Designing a minibinder for a Mycoplasmatota phosphoesterase

The target, a phosphoesterase or possibly one domain of it: MTKILIVSDIHGDDDDFEKIYAFEKPDYAISAGDHCLSQNFMIKYFNYFVDGNNDWDNFNQQSLDFEIEGFKFHLEHGHRFSYQTLMSEEKMQMIANEHNYNFFITGHSHVQLKVKTNKGYAINPGSIRQKRGLSNAGYAILEIDENKNYKLELKDSSKLIKERRFIWKKK

The starting binder, 64 residues long: MVDIEKMTQNELFIYRLYKSYEKEPLASDKEFKKLVKKLKKVGDKDNKKFNKIVKKLQKYIREQ

Folding the sequences together gives this model.
């Protein structure tokens, strides 16, 4: 069983991310950009990550194509697309189907999306804290078994990230 | 001269790993250097083995 954590638009929320990572205990971690964290932080947690429109690292690429367990992934932040495109299941399905990917991953909108494509899914994990519109704050989990069956879930991060709100009592 | 657009994903990971820690005390750590050497040796020959070593290395880094 291979467990893949997919996040986007962390926007510097390293403590929140670390809570999610510790809870999920993934084998792989992927970020679709706008993490706004040091390269040192990113490389010690993530196998694949791209720059978003708010990341400032000369050593990262804008998009990545890669394979995990024989599945083909495309990863980009998606800021070359309009927000309306990124939030449209129909348009993201059409875009992903023009290529031979199993998983087409974008971020940028802060709006979770999961739509079936010919060969898999188009995915936007949303933002772990900075949700927009009617979306949950969240992330995605992709699990792949030894027989190449997979399960994809969009998850709500809100319960995991609230621990910092326990500051009401004086010491 | 470094052309990251000509690198494979595994080469890029090693390059980014090096650039992330080159000025940190961890760059001189014996176990860190051993694991990076293993990554370079495996390279693109075996992606499963490469990623297993990456997982081990990342865990080691986080525990320091």

The binder's first helix lies across the target's Gln39, Asn40, Ile43, Phe49 and Phe59. Its third helix meets the target's Asp27, Tyr28, Lys44 and Tyr45. All structures and binding outcomes here are computed rather than measured. Each step mutates the binder and is compared with the parent sequence, the best design so far.

1. True or false: leucine in place of Phe13, with arginine in place of Tyr15, would favor binding. False; predicted binding falls sharply. Leu13 still meets the target's Ile43, but Arg15 only grazes target Phe59, which also loses the binder's Lys19. Poorer cover of that ring may contribute, though either mutation could be responsible.

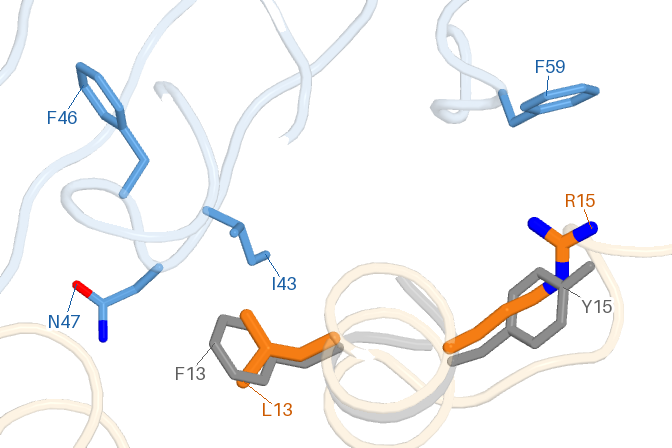
Leucine for Phe13 and arginine for Tyr15 near target Ile43 and Phe59, with old side chains gray, new ones orange and target residues blue. Each close-up shows one of several predicted models, with close polar atoms joined by dashes; only those that persist from model to model count as bonds in the text.

2. Can you tell whether aspartate in place of Arg16, with valine in place of Tyr21, damages the interface? Yes, binding likely suffers badly, and no reliable pose emerges. In the parent, Arg16 lies against the target's Ile43, Phe49 and Phe59 and hydrogen-bonds to its Asn60 and Phe49 backbone, while binder Tyr21 bonds to the target's Asn40 backbone. The shorter replacements probably cannot reach as far.

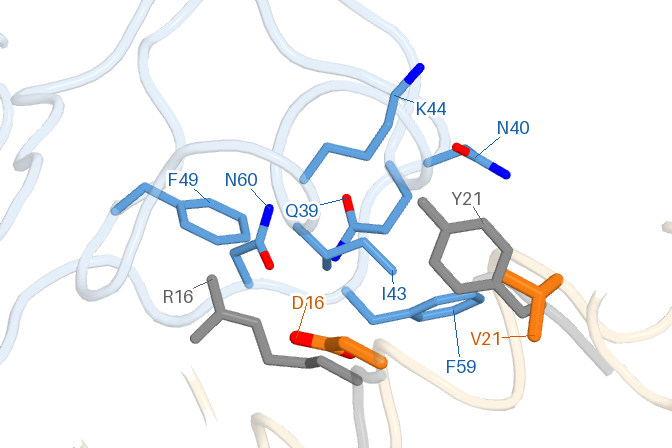
Aspartate for Arg16 and valine for Tyr21, with target Asn40, Ile43, Phe49 and Phe59.

3. Tighter or looser binding with asparagine in place of Ser20 and threonine in place of Arg62? Much looser, by prediction. Asn20 reaches the target's Ile43 but gives up a backbone hydrogen bond to its Asn40. Thr62 still touches target Lys44, yet loses arginine's bonds to that residue's backbone and to target Tyr21. Both helices lose polar contacts, so the blame may be shared.

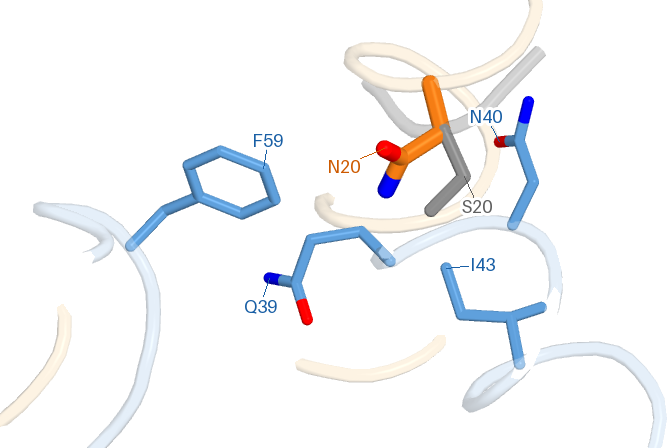
Asparagine for Ser20 beside target Gln39, Asn40 and Ile43.

4. True or false: arginine in place of both Asn51 and Lys55, with glycine in place of Arg62, would favor binding. False; the model strongly disfavors it. The new arginines preserve the contact with target Tyr28 and the salt bridge to target Asp27. Gly62 scarcely reaches target Lys44 and leaves target Tyr21 and Tyr45 behind. Glycine also destabilizes helices, making it the likeliest culprit.

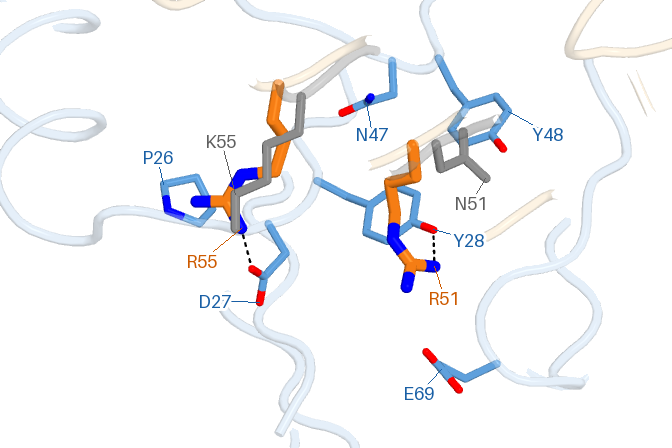
Arginine for Asn51 and Lys55 near target Asp27 and Tyr28.

5. Does glutamate in place of Ile4, with phenylalanine in place of both Ser20 and Glu24, damage the interface? Yes, the expected loss is large. Glu4 gives up isoleucine's contact with target Phe59 and its backbone bond to target Gln61. Phe20 loses the backbone bond to target Asn40, and Phe24 finds no lasting partner. The added rings apparently offer little in return.

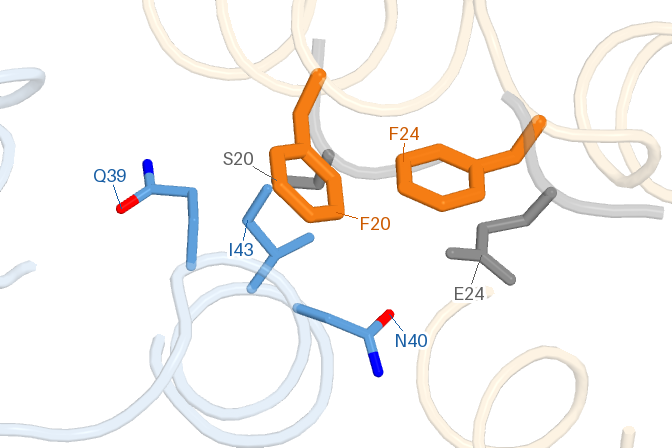
Phenylalanine for Ser20 and Glu24, with target Gln39, Asn40 and Ile43.

6. Tighter or looser with valine in place of Lys19 and tryptophan in place of Ile61? Neither, really: predicted binding is about level, and the parent stays. Val19 still touches the target's Phe59, while Trp61 keeps its Lys44 and adds its Ile43. New packing may offset the hydrogen bonds that binder Arg16 and Tyr21 lose.

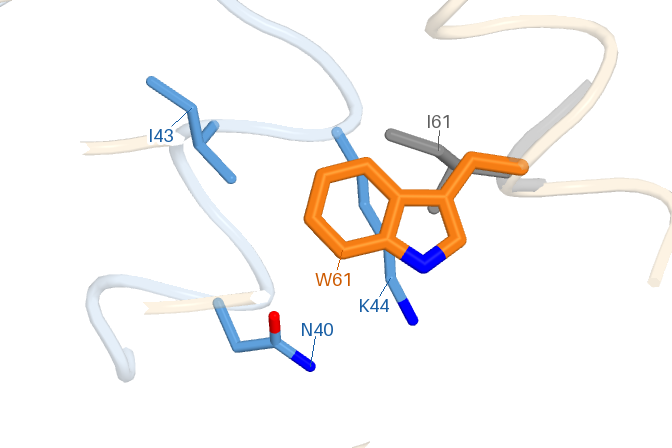
Tryptophan for Ile61 near target Ile43 and Lys44.

7. True or false: valine in place of Leu12, with alanine in place of Ser20, would favor binding. True in the model, and this becomes the parent sequence. Val12 draws back from target Gln61, while Ala20 retains serine's contacts with target Gln39 and Asn40, backbone bond included. The contacts do not explain the gain, though alanine's preference for helices may help.

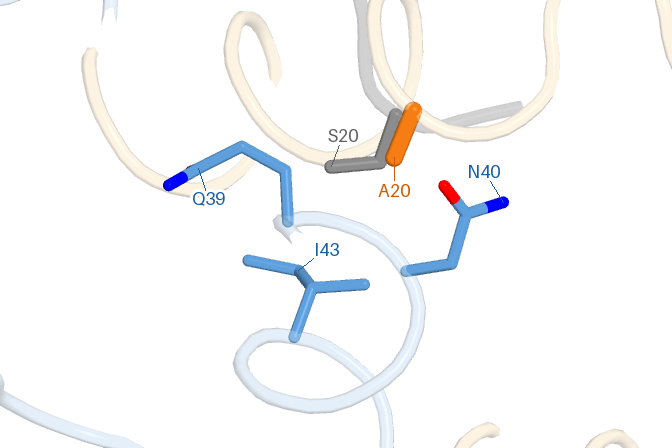
Alanine for Ser20 beside target Gln39, Asn40 and Ile43.

8. Can you tell whether lysine in place of Arg62 damages the interface? No damage is predicted; binding likely benefits, and Lys62 is carried forward. It stays against the target's Lys44 and Tyr45, though without arginine's bond to the Lys44 backbone. Farther off, binder Glu5 and Gln9 gain hydrogen bonds to the target's Gln62 backbone and Tyr48, so the benefit may be indirect.

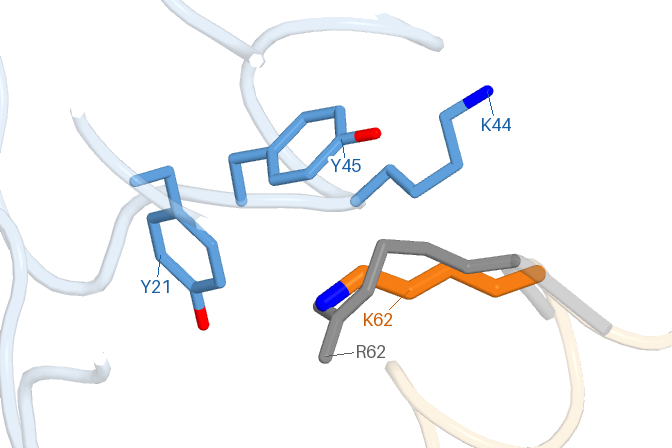
Lysine for Arg62 with target Tyr21, Lys44 and Tyr45.

9. Tighter or looser with alanine in place of Leu17? Looser, the model says. Both side chains touch the target's Ile43, but a methyl group presumably buries less of that hydrophobic surface. Binder Glu5 also loses its bond to the target's Gln62 backbone.

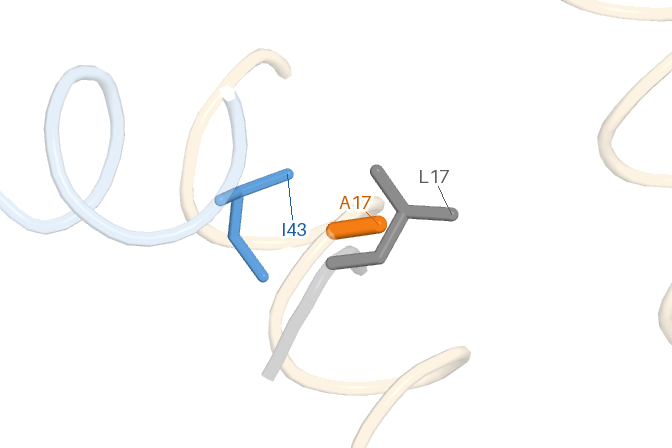
Alanine for Leu17 beside target Ile43.

10. True or false: valine in place of Arg16, with isoleucine in place of Lys19, would favor binding. False; predicted binding collapses, leaving no trustworthy pose. In this parent, Arg16 bonds to the target's Gln39 and Gln61 and forms a salt bridge with its Asp51, none of which valine's side chain can do. Position 19, beside target Phe59, accepted valine in step 6, so suspicion falls on position 16.

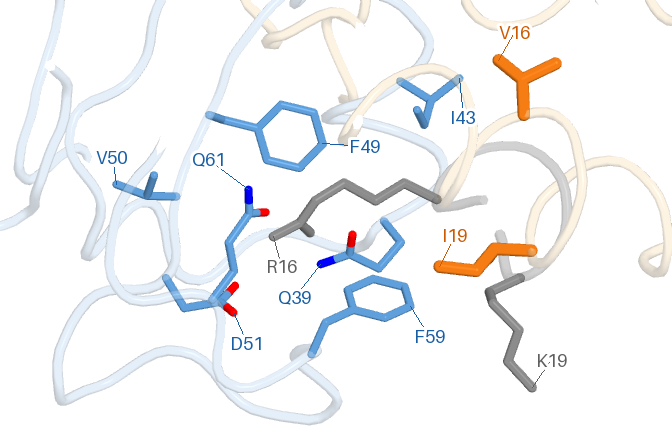
Valine for Arg16 and isoleucine for Lys19, laid onto the parent's pose near target Gln39, Asp51, Phe59 and Gln61.

11. Does methionine in place of Arg16 damage the interface? Yes, binding likely suffers greatly. Met16 preserves the packing against the target's Ile43, Phe49 and Phe59, but the hydrogen bonds and salt bridge vanish. This lone mutation suggests that a long greasy chain is not enough without arginine's charged, hydrogen-bonding tip.

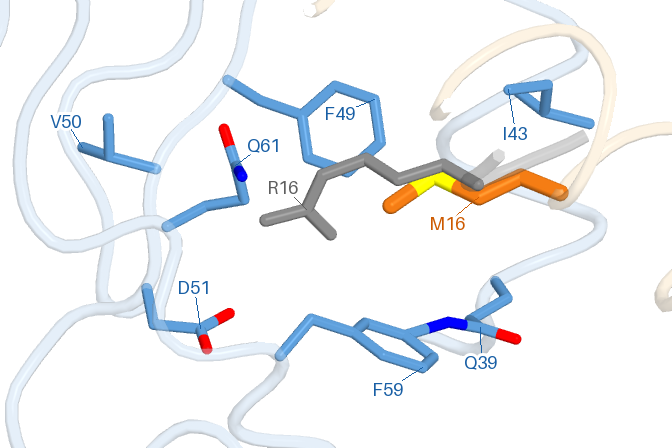
Methionine for Arg16 among target Ile43, Phe49, Asp51 and Phe59.

12. Tighter or looser with aspartate in place of Ile61? Far looser, as modelled. Rather than pairing with target Lys44, which isoleucine touched, Asp61 ends up by target Phe166 and Trp168 as the pose shifts. Binder Tyr21 also leaves target Asn40. Since tryptophan was tolerated, position 61 seems to need nonpolar surface against the lysine's hydrocarbon chain.

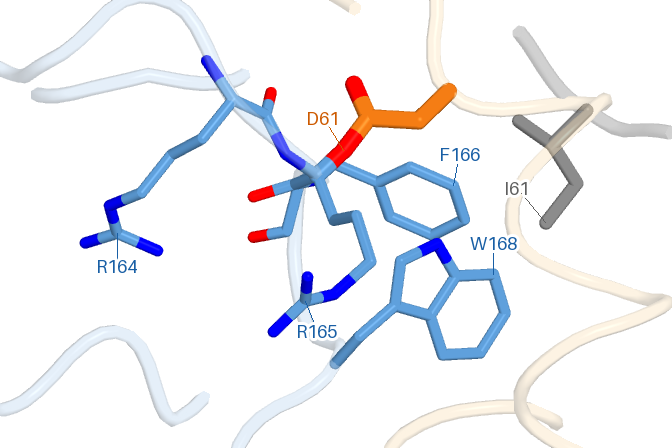
Aspartate for Ile61 near target Phe166 and Trp168, with the old binder laid onto the new pose.

13. True or false: tryptophan in place of Phe13, leucine in place of Tyr15 and glutamate in place of Tyr18 would together favor binding. True by prediction, giving a new parent sequence. Trp13 keeps the target's Ile43 and Asn47 and adds a hydrogen bond to its Phe46 backbone, something phenylalanine's ring cannot donate. Leu15 still covers target Phe59, and position 18 has no steady contact before or after. Binder Met1 and Val2 also settle against target Asn58. No mutation can be credited alone.

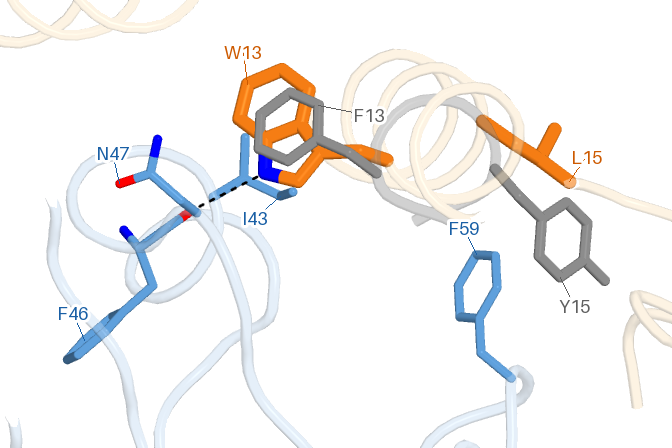
Tryptophan for Phe13 and leucine for Tyr15, with target Ile43, Phe46, Asn47 and Phe59.

14. Can you tell whether methionine in place of Ala20 damages the interface? Yes, binding likely suffers. Met20 still meets the target's Gln39 and Asn40, but both it and binder Tyr21 lose hydrogen bonds involving backbone at Asn40, although the tyrosine finds that residue's side chain. Asparagine and phenylalanine cost position 20 the same bond, suggesting that bulk pushes the helix away.

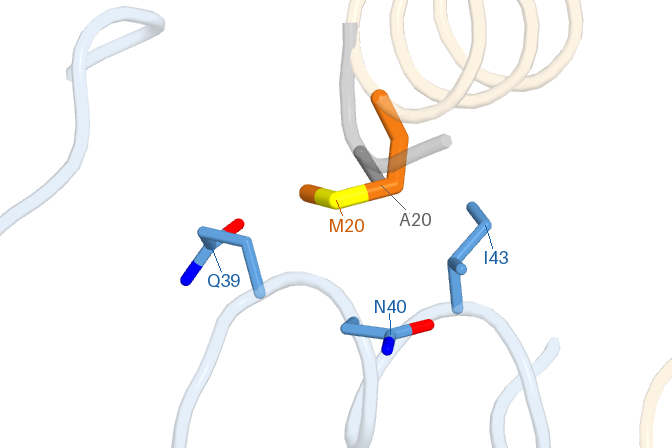
Methionine for Ala20 beside target Gln39, Asn40 and Ile43.

15. Tighter or looser with phenylalanine in place of Val2, serine in place of Gln9 and lysine in place of Glu24? Looser is the prediction. Phe2 loses valine's hold on the target's Asn58 and Phe59. Ser9 stays by target Tyr48 and Leu64 but no longer bonds to target Gln61. Position 24 only brushes target Asn40 either way, so the other mutations probably matter more.

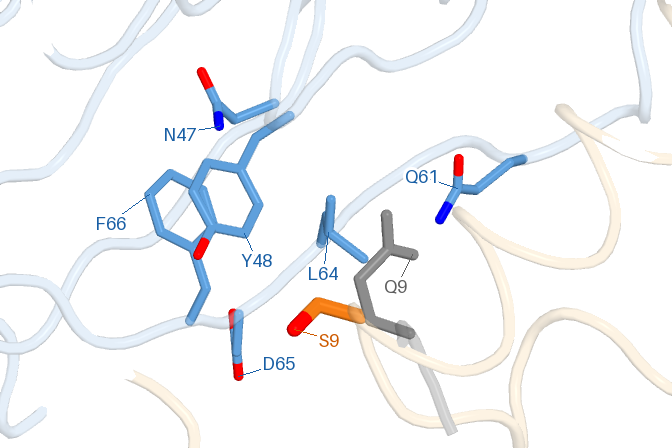
Serine for Gln9 near target Tyr48, Gln61 and Leu64.

16. True or false: serine in place of Asp29 would favor binding. False; predicted binding is essentially unaffected, and the parent stays. Neither residue at this loop position keeps contact with the target, which probably explains the indifference.

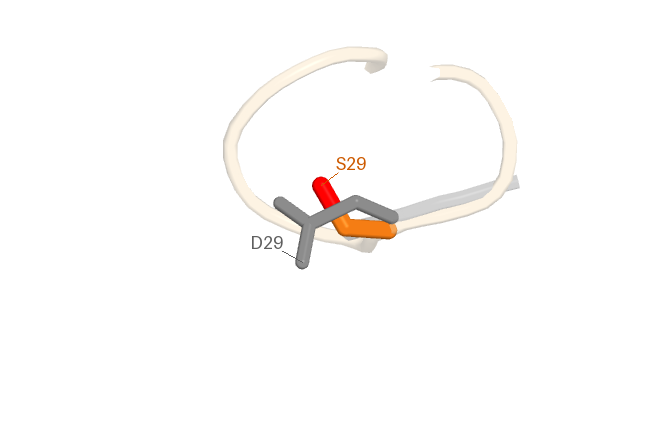
Serine for Asp29, with no target residue close enough to draw.

17. Does glutamine in place of Arg16 damage the interface? Yes, binding likely weakens. Gln16 bonds to the target's Asn60 and Phe59 backbone, but loses target Phe49, the bonds to target Gln39 and Gln61, and the salt bridge, here with target Asp57. Binder Met1 and Val2 lose contacts too. A neutral polar tip appears to be only a partial substitute.

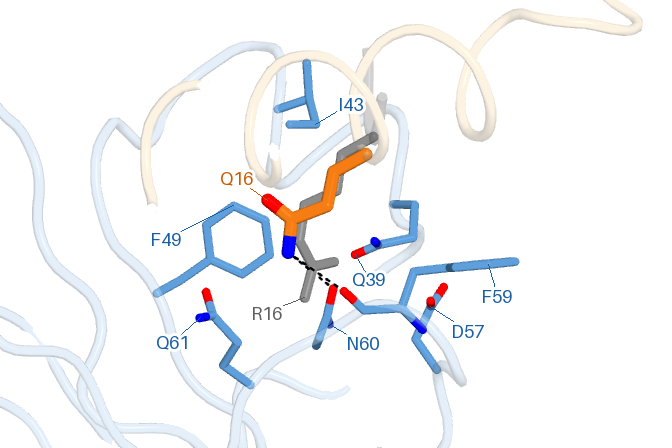
Glutamine for Arg16 among target Phe49, Asp57, Phe59 and Asn60.

18. Tighter or looser with histidine in place of Met1 and valine in place of both Trp13 and Leu15? Much looser, in the model. His1 merely skims target Asn58, where methionine lay against it and Asn60. Val15 keeps target Phe59, but Val13 loses all of tryptophan's steady contacts, plausibly the greatest cost.

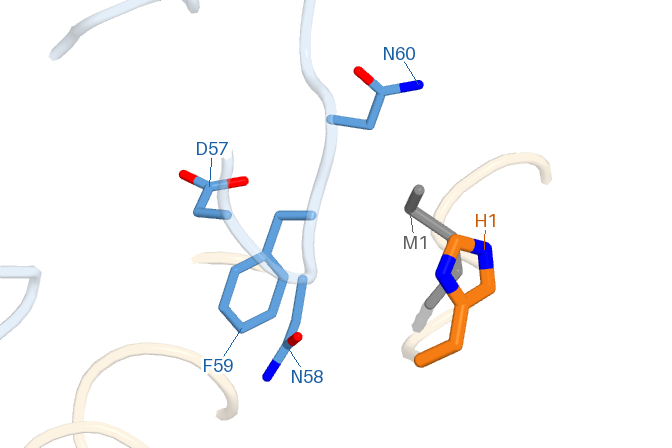
Histidine for Met1 near target Asn58 and Asn60.

The best design comes from step 13 and carries Val12, Trp13, Leu15, Glu18, Ala20 and Lys62. It has a confidently modelled interface and is predicted to bind far better than the starting binder.

Its sequence: MVDIEKMTQNEVWILRLEKAYEKEPLASDKEFKKLVKKLKKVGDKDNKKFNKIVKKLQKYIKEQ

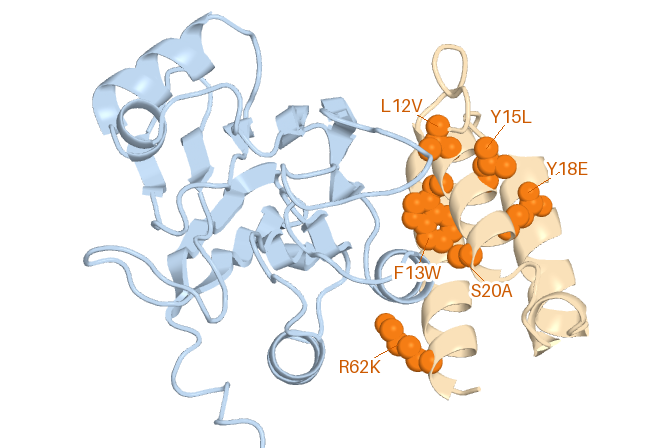
The final complex, with the target pale blue, the binder pale orange and side chains that differ from the start as orange spheres.

What does this target want from a binder? Above all, the predictions favor arginine at binder position 16, lying against the target's Ile43, Phe49 and Phe59 while reaching polar partners. They favor leucine over alanine at 17, a small residue at 20 beside target Asn40, nonpolar bulk at 61 against target Lys44, and lysine at 62 by target Tyr45.

Mutations made in combination point, less firmly, to tryptophan at binder position 13, by the target's Ile43 and Phe46 backbone, and to hydrophobic side chains at 2, 4 and 15 around target Phe59. The best model also keeps hydrogen bonds from binder Gln9, Tyr21 and Gln58, and the salt bridge from binder Lys55 to target Asp27.

The predictions argue against replacing binder Arg16, crowding position 20, putting an acid at 61, or cutting back to short side chains at 13, 17 or 62.